Q: The target is a DUF370 domain-containing protein from Thermotogota, with this sequence: MDRVVNVGFESFVVKDRILAVLPVESSAVRRLKQLGMETGKIVNLTFGKRTKAILITNSGHVIFSFLPPKRIIEKLFRN

The starting binder is an antibody Fv: VH: QVQLVQSGAEVKKPGASVKVSCKASGYTFTSYAIHWVRQAPGQGLEWMGYIDPDNGATKYNEKFRGKATMTSDTSASTAYMELSSLRSDDTAVYYCARDDYGEFYLQYWGQGTTVTVSS VL: DIVMTQSPSTLSASVGDRVTITCKASQDIYKFLAWYQQKPGKAPKLLISDATYLQSGVPSRFSGSGSGTEFTLTISSLQPDDFATYFCQQYFRTPPTFGQGTKLEIK

The predicted pose of the binder on its target:
């Protein structure tokens, strides 16, 4: 049973907790970042690299990822 | 299209150092870590460590701590590994390889660099 | 470190045979396992990631299965190009570790 996606450098996100995957350039992302910062629900998984995608969880967390959104989608829906 | 081209074979005496280069092309160099893997003659594969060219971060297999030093030059799209205080049991083929966005399976490999250490 | 143990160490087979190579992990690595093919004098080539995910350009006669601690690589109908050494590798925990290899020889 494959319940996690590896988002780099030994970091794993639980697949069925992901509600949305957004490119960092999306117009909604600026507001979502701000809300995540205000609520204290930021998870930074960029490892100092440039953010390319934002993941939104069903717990309201905003996860920053250096992976392109296309790569995350590919990993989520393999098979 | 993705290519990793390594420097040529080296013959060294015990106690010397060697620096192997790995020039990358066909992709965004800073998006992927470069790993180093060694294969002694007739032996299996051993992971030595990686460098993340984006920020210079490294991680070494404990076995090679103090033996190997990994660096990169982002302007040249080139990774380097230096082996110090060479001994005869450092004789091996050394590969550079690219991971998948920090996920440590190795998608693309250099051709390997043979380092021979003999008295 | 997570120890990867392959079996058999050497396998003799003929073109057209179905072969299976097994890899055991010393602890649960979920599906974070890769398979590589290596021919003499050449670098390893990635065949499979995530235990079952076939890499682009790899022939469909190659397949992987398993999760947890036991994994298999299957070649459904051997071709002459498939005689090589095969390695499994875990990438769940650093350091990534390789099996000792399985040499697939022509009978």
């Amino acid at each position: 049973m494959d319940r996690v996606v590896n988002v780099g450098f030994e970091s794993f996100v639980v697949k069925d907790r992901i509600l949305a995957v957004l490119p960092v350039e999306s117009s909604a992302v600026r507001r979502l970042k701000q809300l995540g910062m205000e609520t204290g629900k930021i998870v930074n998984l960029t490892f100092g690299k440039r953010t390319k995608a934002i993941l939104i969880t069903n717990s309201g967390h905003v996860i920053f990822s250096f992976l392109p959104p296309k790569r995350i989608i590919e990993k989520l829906f393999r098979n | 299209q993705v290519q990793l081209v390594q420097s040529g074979a080296e013959v060294k005496k015990p106690g010397a150092s060697v620096k192997v280069s790995c020039k990358a092309s066909g992709y965004t160099f800073t998006s992927y870590a470069i790993h180093w893997v060694r294969q002694a003659p007739g032996q299996g594969l051993e992971w030595m460590g990686y460098i993340d060219p984006d920020n210079g971060a490294t991680k070494y297999n404990e076995k090679f701590r103090g033996k190997a030093t990994m660096t990169s030059d982002t302007s040249a799209s080139t990774a380097y590994m230096e082996l110090s205080s060479l001994r005869s049991d450092d004789t091996a083929v050394y590969y550079c390889a690219r991971d998948d966005y920090g996920e440590f399976y190795l998608q693309y490999w250099g051709q390997g660099t043979t380092v021979t250490v003999s008295s | 470190d997570i120890v990867m143990t392959q079996s058999p160490s050497t396998l003799s087979a003929s073109v057209g045979d179905r072969v299976t190579i097994t890899c055991k992990a010393s602890q649960d690595i979920y599906k974070f396992l890769a398979w590589y093919q290596q021919k003499p004098g050449k670098a390893p080539k990635l065949l499979i990631s995530d235990a079952t995910y076939l890499q682009s350009g790899v022939p469909s006669r190659f397949s992987g299965s398993g999760s947890g601690t036991e994994f298999t690589l299957t070649i459904s109908s051997l071709q002459p190009d498939d005689f090589a050494t095969y390695f499994c590798q875990q990438y769940f925990r650093t350091p990534p570790t390789f099996g000792q290899g399985t040499k697939l020889e022509i009978k």

How does it sit on the target?

A: The structures and binding outcomes here are all computed, not measured. Numbering runs sequentially along each chain and follows no antibody scheme.

In heavy CDR3, Tyr101 lies against target Phe66, Leu67, Pro68 and Arg71, Gly102 hydrogen-bonds to the backbone of target Phe9, and Asp100 and Glu103 meet target Arg71 and Lys75. Heavy Asp52 and Asp54 share target Lys49. Light Phe32 and Phe92 rest on target Phe12, while light Asp50 pairs with target Arg78.

Q: Does the heavy Asp52Ser, Asp54Glu mutant bind less or more avidly than the start?

A: About equally avidly, by prediction. Heavy Ser52 gives up a salt bridge to target Lys49. The longer heavy Glu54 keeps its own bridge to that lysine and adds a hydrogen bond to the backbone of target Arg50, while heavy Tyr105 loses its bond to target Arg71. Gains and losses may cancel, and the starting design stays.

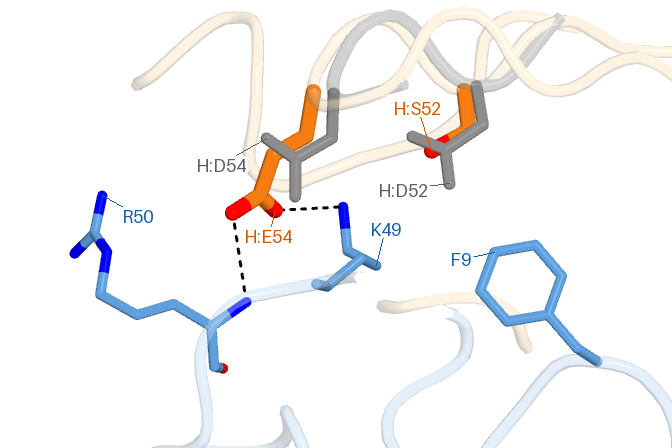
Heavy Asp52Ser and Asp54Glu are shown with old side chains in gray, new ones in orange, and target Phe9, Lys49 and Arg50 in blue. These views use one predicted model apiece and draw its polar contacts as dashes; only those that persist from model to model count as bonds in the text.

Q: Is light Lys31Gln with light Asp50Gln worth synthesizing for tighter binding?

A: No, it is predicted to bind far worse. Light Lys31 lies against target Asp2, and light Asp50 bridges to target Arg78. Glutamine removes a complementary charge at each site, which may explain the drop, but the mutant cannot be placed reliably on the target.

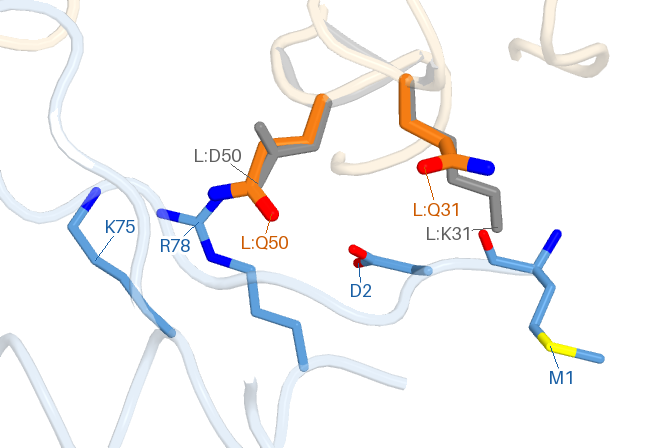
Light Lys31Gln and Asp50Gln are overlaid on the earlier complex near target Asp2 and Arg78.

Q: Does heavy Asn55Ser with heavy Gly102Thr bind more tightly than the best design so far?

A: No, predicted binding is far weaker, with no dependable bound structure. Both original residues hydrogen-bond to the target backbone, heavy Asn55 at Phe47 and heavy Gly102 at Phe9. Serine may be too short to reach, and branched threonine may crowd the close approach that glycine allows.

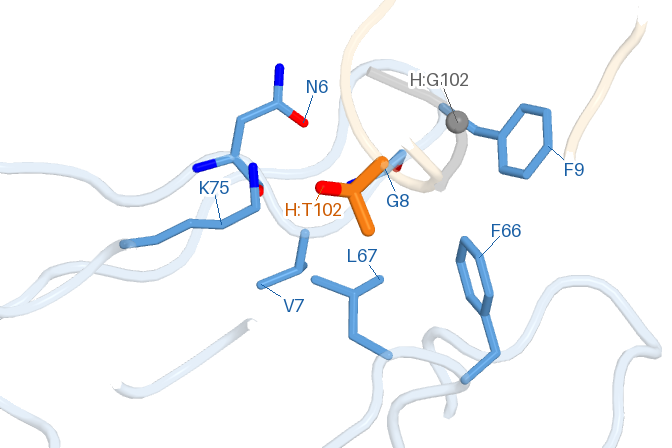
Heavy Gly102Thr is overlaid on the earlier complex near target Gly8, Phe9 and Phe66.

Q: What is the expected effect of heavy Asp54Gln with heavy Tyr101Val?

A: It is expected to diminish binding greatly. Glutamine cannot form a salt bridge with target Lys49, and valine is probably too small to cover target Phe66, Leu67, Pro68 and Arg71 as the tyrosine does. The new contacts are uncertain, and either mutation could be responsible.

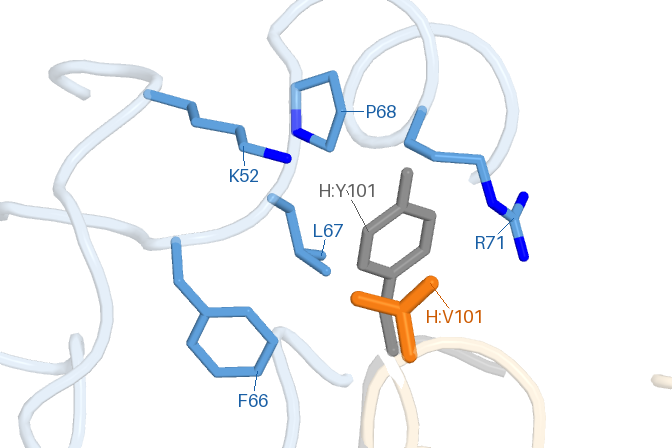
Heavy Tyr101Val appears with target Phe66, Leu67, Pro68 and Arg71.

Q: What happens to binding with heavy Tyr105Phe, light Ser49Gln and light Tyr53Phe?

A: Predicted binding increases, making this the best design so far. The contacts do not explain why. Heavy Phe105 lacks the hydroxyl that bonded to target Arg71, and heavy Thr30 loses its backbone bond to target Lys49. Light Phe53 still lies against target Arg78, which light framework position 49 only grazes with either side chain. All three mutations carry forward.

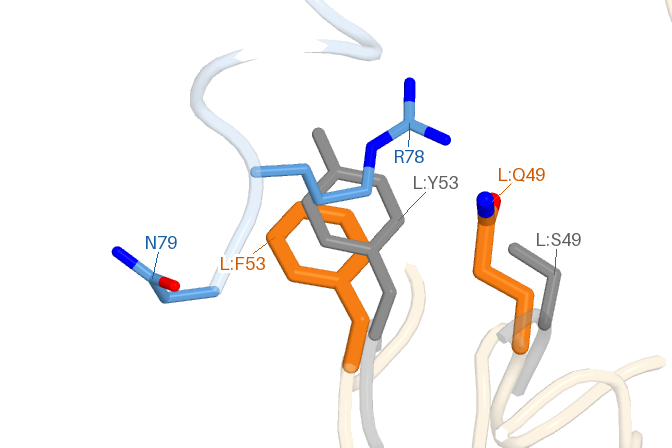
Light Tyr53Phe and Ser49Gln appear with target Arg78 and Asn79.

Q: Does a mutant with heavy Tyr50Pro, heavy Asp100Glu and light Phe92Met bind less or more avidly?

A: Far less avidly, in a prediction that leaves its position unresolved. It removes two aromatic contacts, heavy Tyr50 on target Phe9 and light Phe92 on target Phe12, and lengthens the acid that pairs with target Arg71. Proline may also distort the backbone, but these effects cannot be separated.

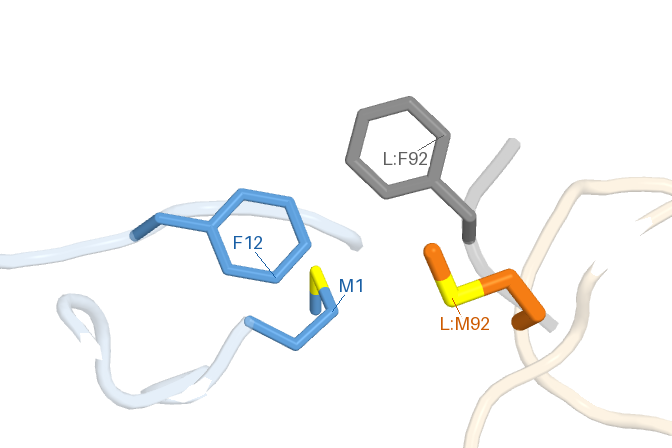
Light Phe92Met is shown beside target Met1 and Phe12.

Q: Is the combination of heavy Tyr101Leu, light Phe32Asp and light Phe53Tyr worth making?

A: No, it is expected to bind far worse, and no trustworthy complex emerges. Light Phe32 covers target Val4, Asn6 and Phe12, a largely nonpolar patch where aspartate is probably costly to bury. Leucine may also fit the surface around target Leu67 less well than the broad ring of heavy Tyr101. Light Phe53Tyr restores a hydroxyl near target Arg78.

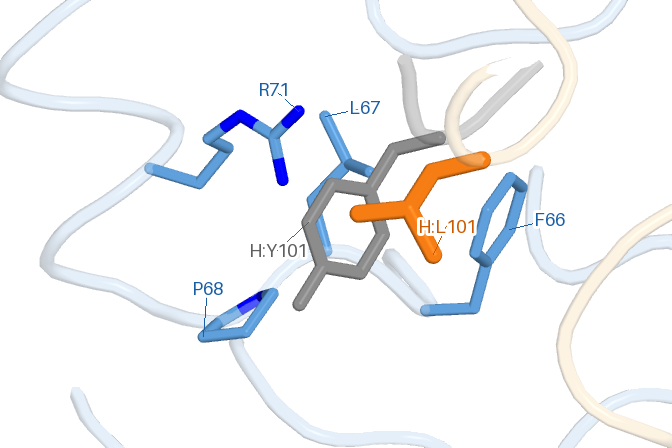
Heavy Tyr101Leu is drawn with target Phe66, Leu67, Pro68 and Arg71.

Q: Do light Tyr30Arg and Phe92Arg give tighter binding?

A: No, modelled binding is far weaker. In the best design so far, light Tyr30 rests on target Met1 and light Phe92 on target Phe12. Two flexible, charged side chains plausibly suit these greasy partners less than rings do, though where the mutant would sit is unclear.

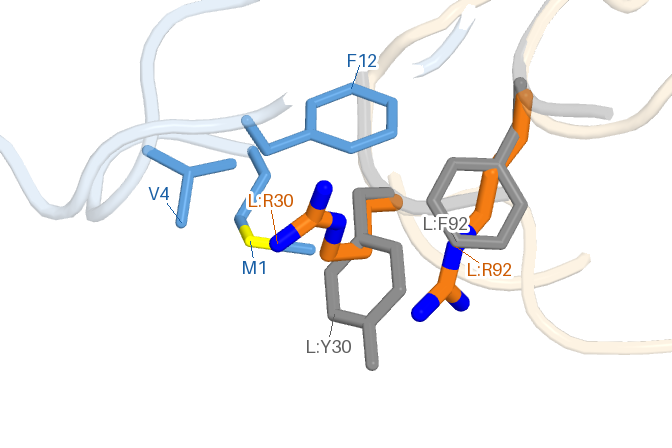
Light Tyr30Arg and Phe92Arg are superimposed on the earlier complex near target Met1, Val4 and Phe12.

Q: What effect is expected from heavy Gly102Leu alone?

A: It is expected to diminish binding. The backbone hydrogen bond to target Phe9 survives, and leucine adds contact with target Gly8, Phe9 and Phe66, so lost contacts are no explanation. The loop may need glycine's small size or backbone freedom to sit here without strain.

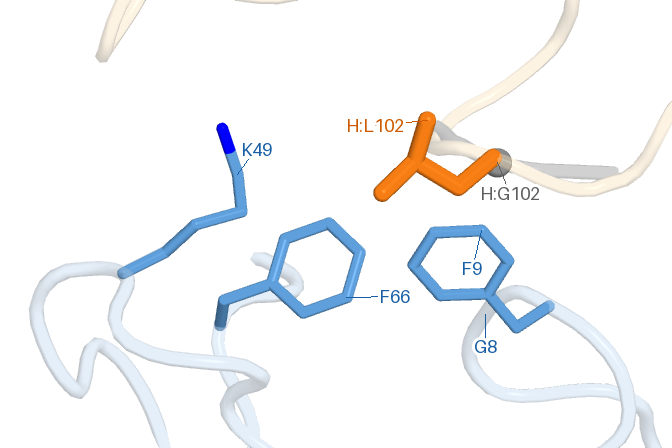
Heavy Gly102Leu is shown among target Gly8, Phe9 and Phe66.

Q: What happens if I introduce heavy Ser31Asp and Asp54Glu?

A: Computed binding increases, and this becomes the best design so far. Heavy Ser31 hardly reaches target Lys52, whereas aspartate forms a salt bridge with it. Heavy Glu54 keeps the bridge to target Lys49 and engages both the charge and the backbone of target Arg50. Nearby, heavy Thr30 regains its bond to target Lys49, heavy Asp52 settles against that lysine, and heavy Asn55 bonds to the backbone of target Gly48. Extra negative charge and reach seem to suit this basic patch, though neither mutation is isolated.

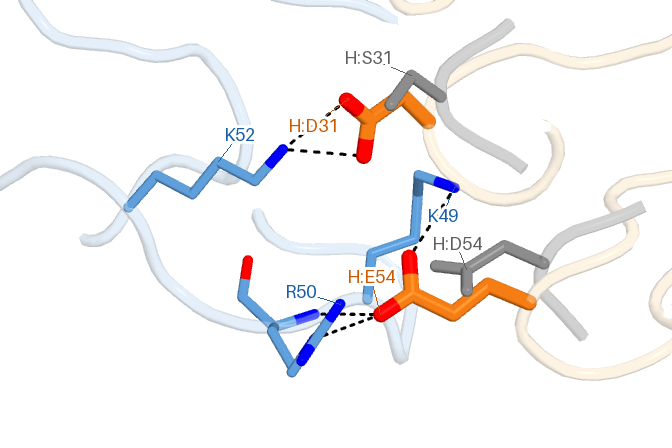
Heavy Ser31Asp and Asp54Glu appear with target Lys49, Arg50 and Lys52.

Q: Does heavy Glu103Asn bind less or more avidly than that design?

A: Far less avidly, according to the prediction. Heavy Glu103 lies against target Asn6 and bridges to target Lys75. Asparagine is shorter and neutral, so losing the charge pair is a likely cause, although the mutant's placement is too uncertain to confirm it.

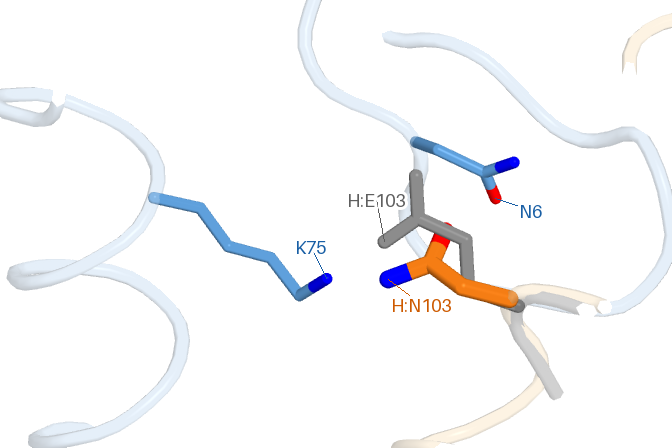
Heavy Glu103Asn is overlaid on the earlier complex beside target Asn6 and Lys75.

Q: Is light Phe53Tyr worth synthesizing by itself?

A: Probably not, since predicted binding looks unchanged. Either ring lies against target Arg78, so the hydroxyl seems to matter little, and light Phe53 stays. This suggests that the earlier drop involving this mutation came from heavy Tyr101Leu, light Phe32Asp or both.

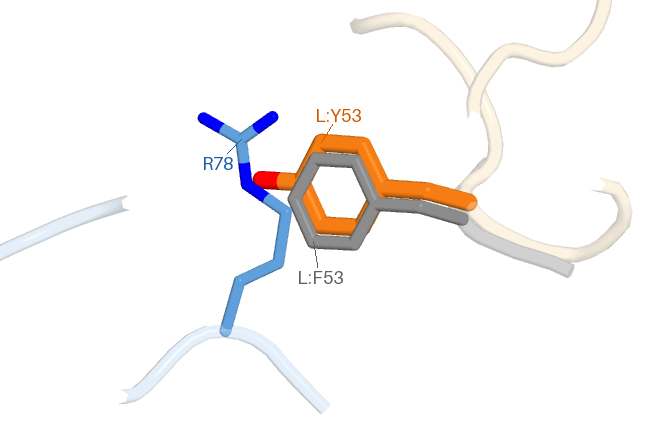
Light Phe53Tyr is drawn beside target Arg78.

Q: Does a mutant with heavy Tyr101Glu, heavy Glu103Asp and light Gln49Ser bind more tightly?

A: No, predicted binding is weaker. Heavy Glu101 gains a salt bridge to target Arg71 and still touches target Leu67, but gives up target Phe66 and Pro68. Heavy Asp103 keeps the bridge to target Lys75 and hydrogen-bonds to target Asn6, while light Ser49 loses only a glancing contact with target Arg78. The missing ring is the likeliest cause, with a new charge pair apparently unable to make up for it.

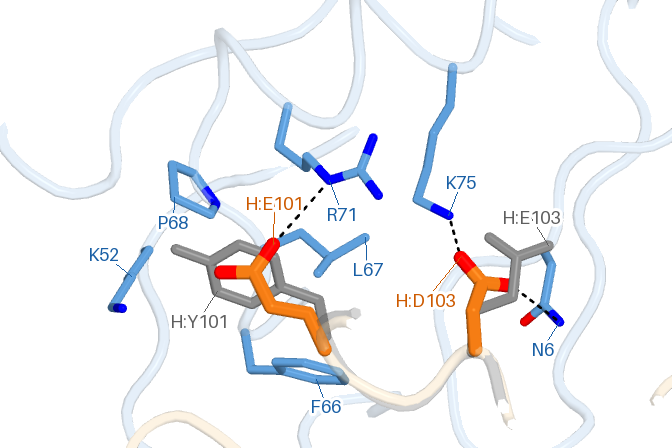
Heavy Tyr101Glu and Glu103Asp appear with target Asn6, Phe66, Leu67, Pro68, Arg71 and Lys75.

Q: What should I expect from heavy Glu103Asp with heavy Phe104Leu?

A: They are expected to have essentially no effect, and neither is kept. Heavy Asp103 still meets target Asn6 and Lys75, and heavy Leu104 takes over the contact with target Phe9. Set beside the asparagine mutant, this suggests that charge matters more than length at heavy position 103.

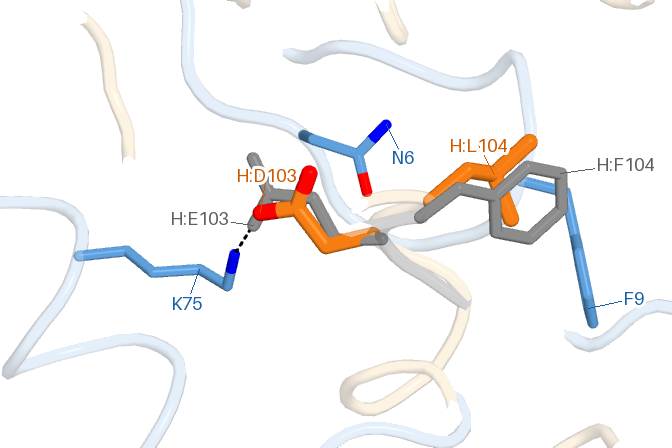
Heavy Glu103Asp and Phe104Leu are shown with target Asn6, Phe9 and Lys75.

Q: What happens to binding with light Gln49Ser and Tyr91His?

A: Modelled binding increases, and both join the best design so far. Light Ser49 loses glutamine's faint contact with target Arg78, and light position 91 only brushes target Asn6 with either ring. The benefit may be indirect, through the way heavy CDR3 settles: heavy Glu103 gains a hydrogen bond to target Asn6, and heavy Phe104 now reaches target Glu10.

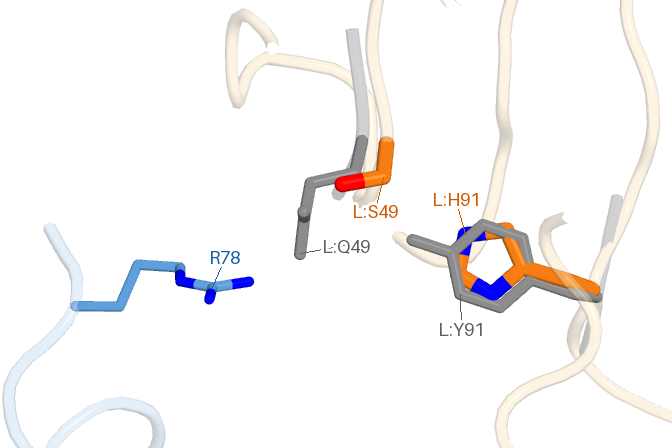
Light Gln49Ser and Tyr91His are drawn with target Arg78.

Q: On that background, does heavy Phe104Leu alone bind less or more avidly?

A: More avidly, by prediction, so it is kept. Heavy Phe104 lies against target Phe9 and Glu10, whereas leucine only skims the glutamate, so the contacts do not account for the gain. The same mutation made no clear difference alongside heavy Glu103Asp on the previous background, so its value may depend on its neighbors.

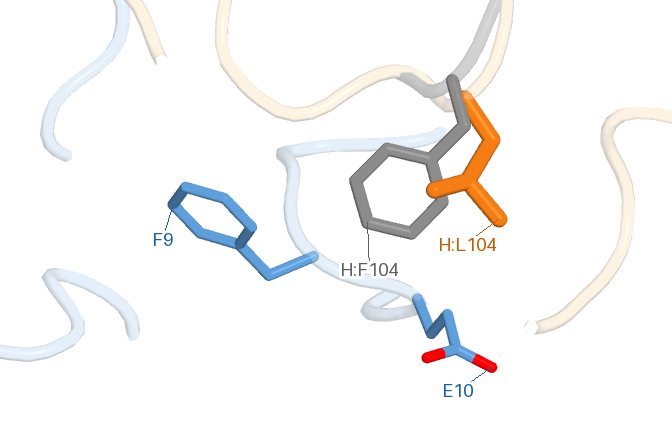
Heavy Phe104Leu is shown beside target Phe9 and Glu10.

Q: Which design is best overall?

A: The one carrying heavy Ser31Asp, Asp54Glu, Phe104Leu and Tyr105Phe with light Tyr53Phe and Tyr91His. It is predicted to bind far better than the start, and its interface is modelled with confidence.

Its sequence is: VH: QVQLVQSGAEVKKPGASVKVSCKASGYTFTDYAIHWVRQAPGQGLEWMGYIDPENGATKYNEKFRGKATMTSDTSASTAYMELSSLRSDDTAVYYCARDDYGELFLQYWGQGTTVTVSS VL: DIVMTQSPSTLSASVGDRVTITCKASQDIYKFLAWYQQKPGKAPKLLISDATFLQSGVPSRFSGSGSGTEFTLTISSLQPDDFATYFCQQHFRTPPTFGQGTKLEIK

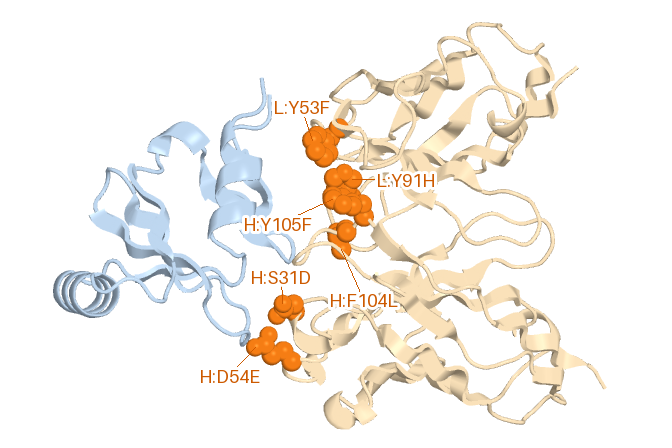
The whole complex shows the target in pale blue and the binder in pale orange, with side chains that differ from the start as orange spheres.

Q: What does this target want from a binder?

A: The predictions favor acids facing its basic residues: heavy Asp31, Asp52 and Glu54 around target Lys49, Arg50 and Lys52, heavy Asp100 at target Arg71, and light Asp50 at target Arg78. The clearest case is an acid at heavy position 103, opposite target Lys75.

They also favor rings on the nonpolar patches, with heavy Tyr101 across target Phe66 to Pro68, heavy Tyr50 on target Phe9, and light Phe32 and Phe92 around target Phe12, though that evidence comes from combined mutations. Heavy position 102 does best as glycine, heavy position 104 can benefit from leucine, and light position 53 accepts phenylalanine or tyrosine.

They argue against neutralizing the acid at heavy position 103, adding bulk at heavy Gly102, and trading the rings on those nonpolar patches for small or charged side chains.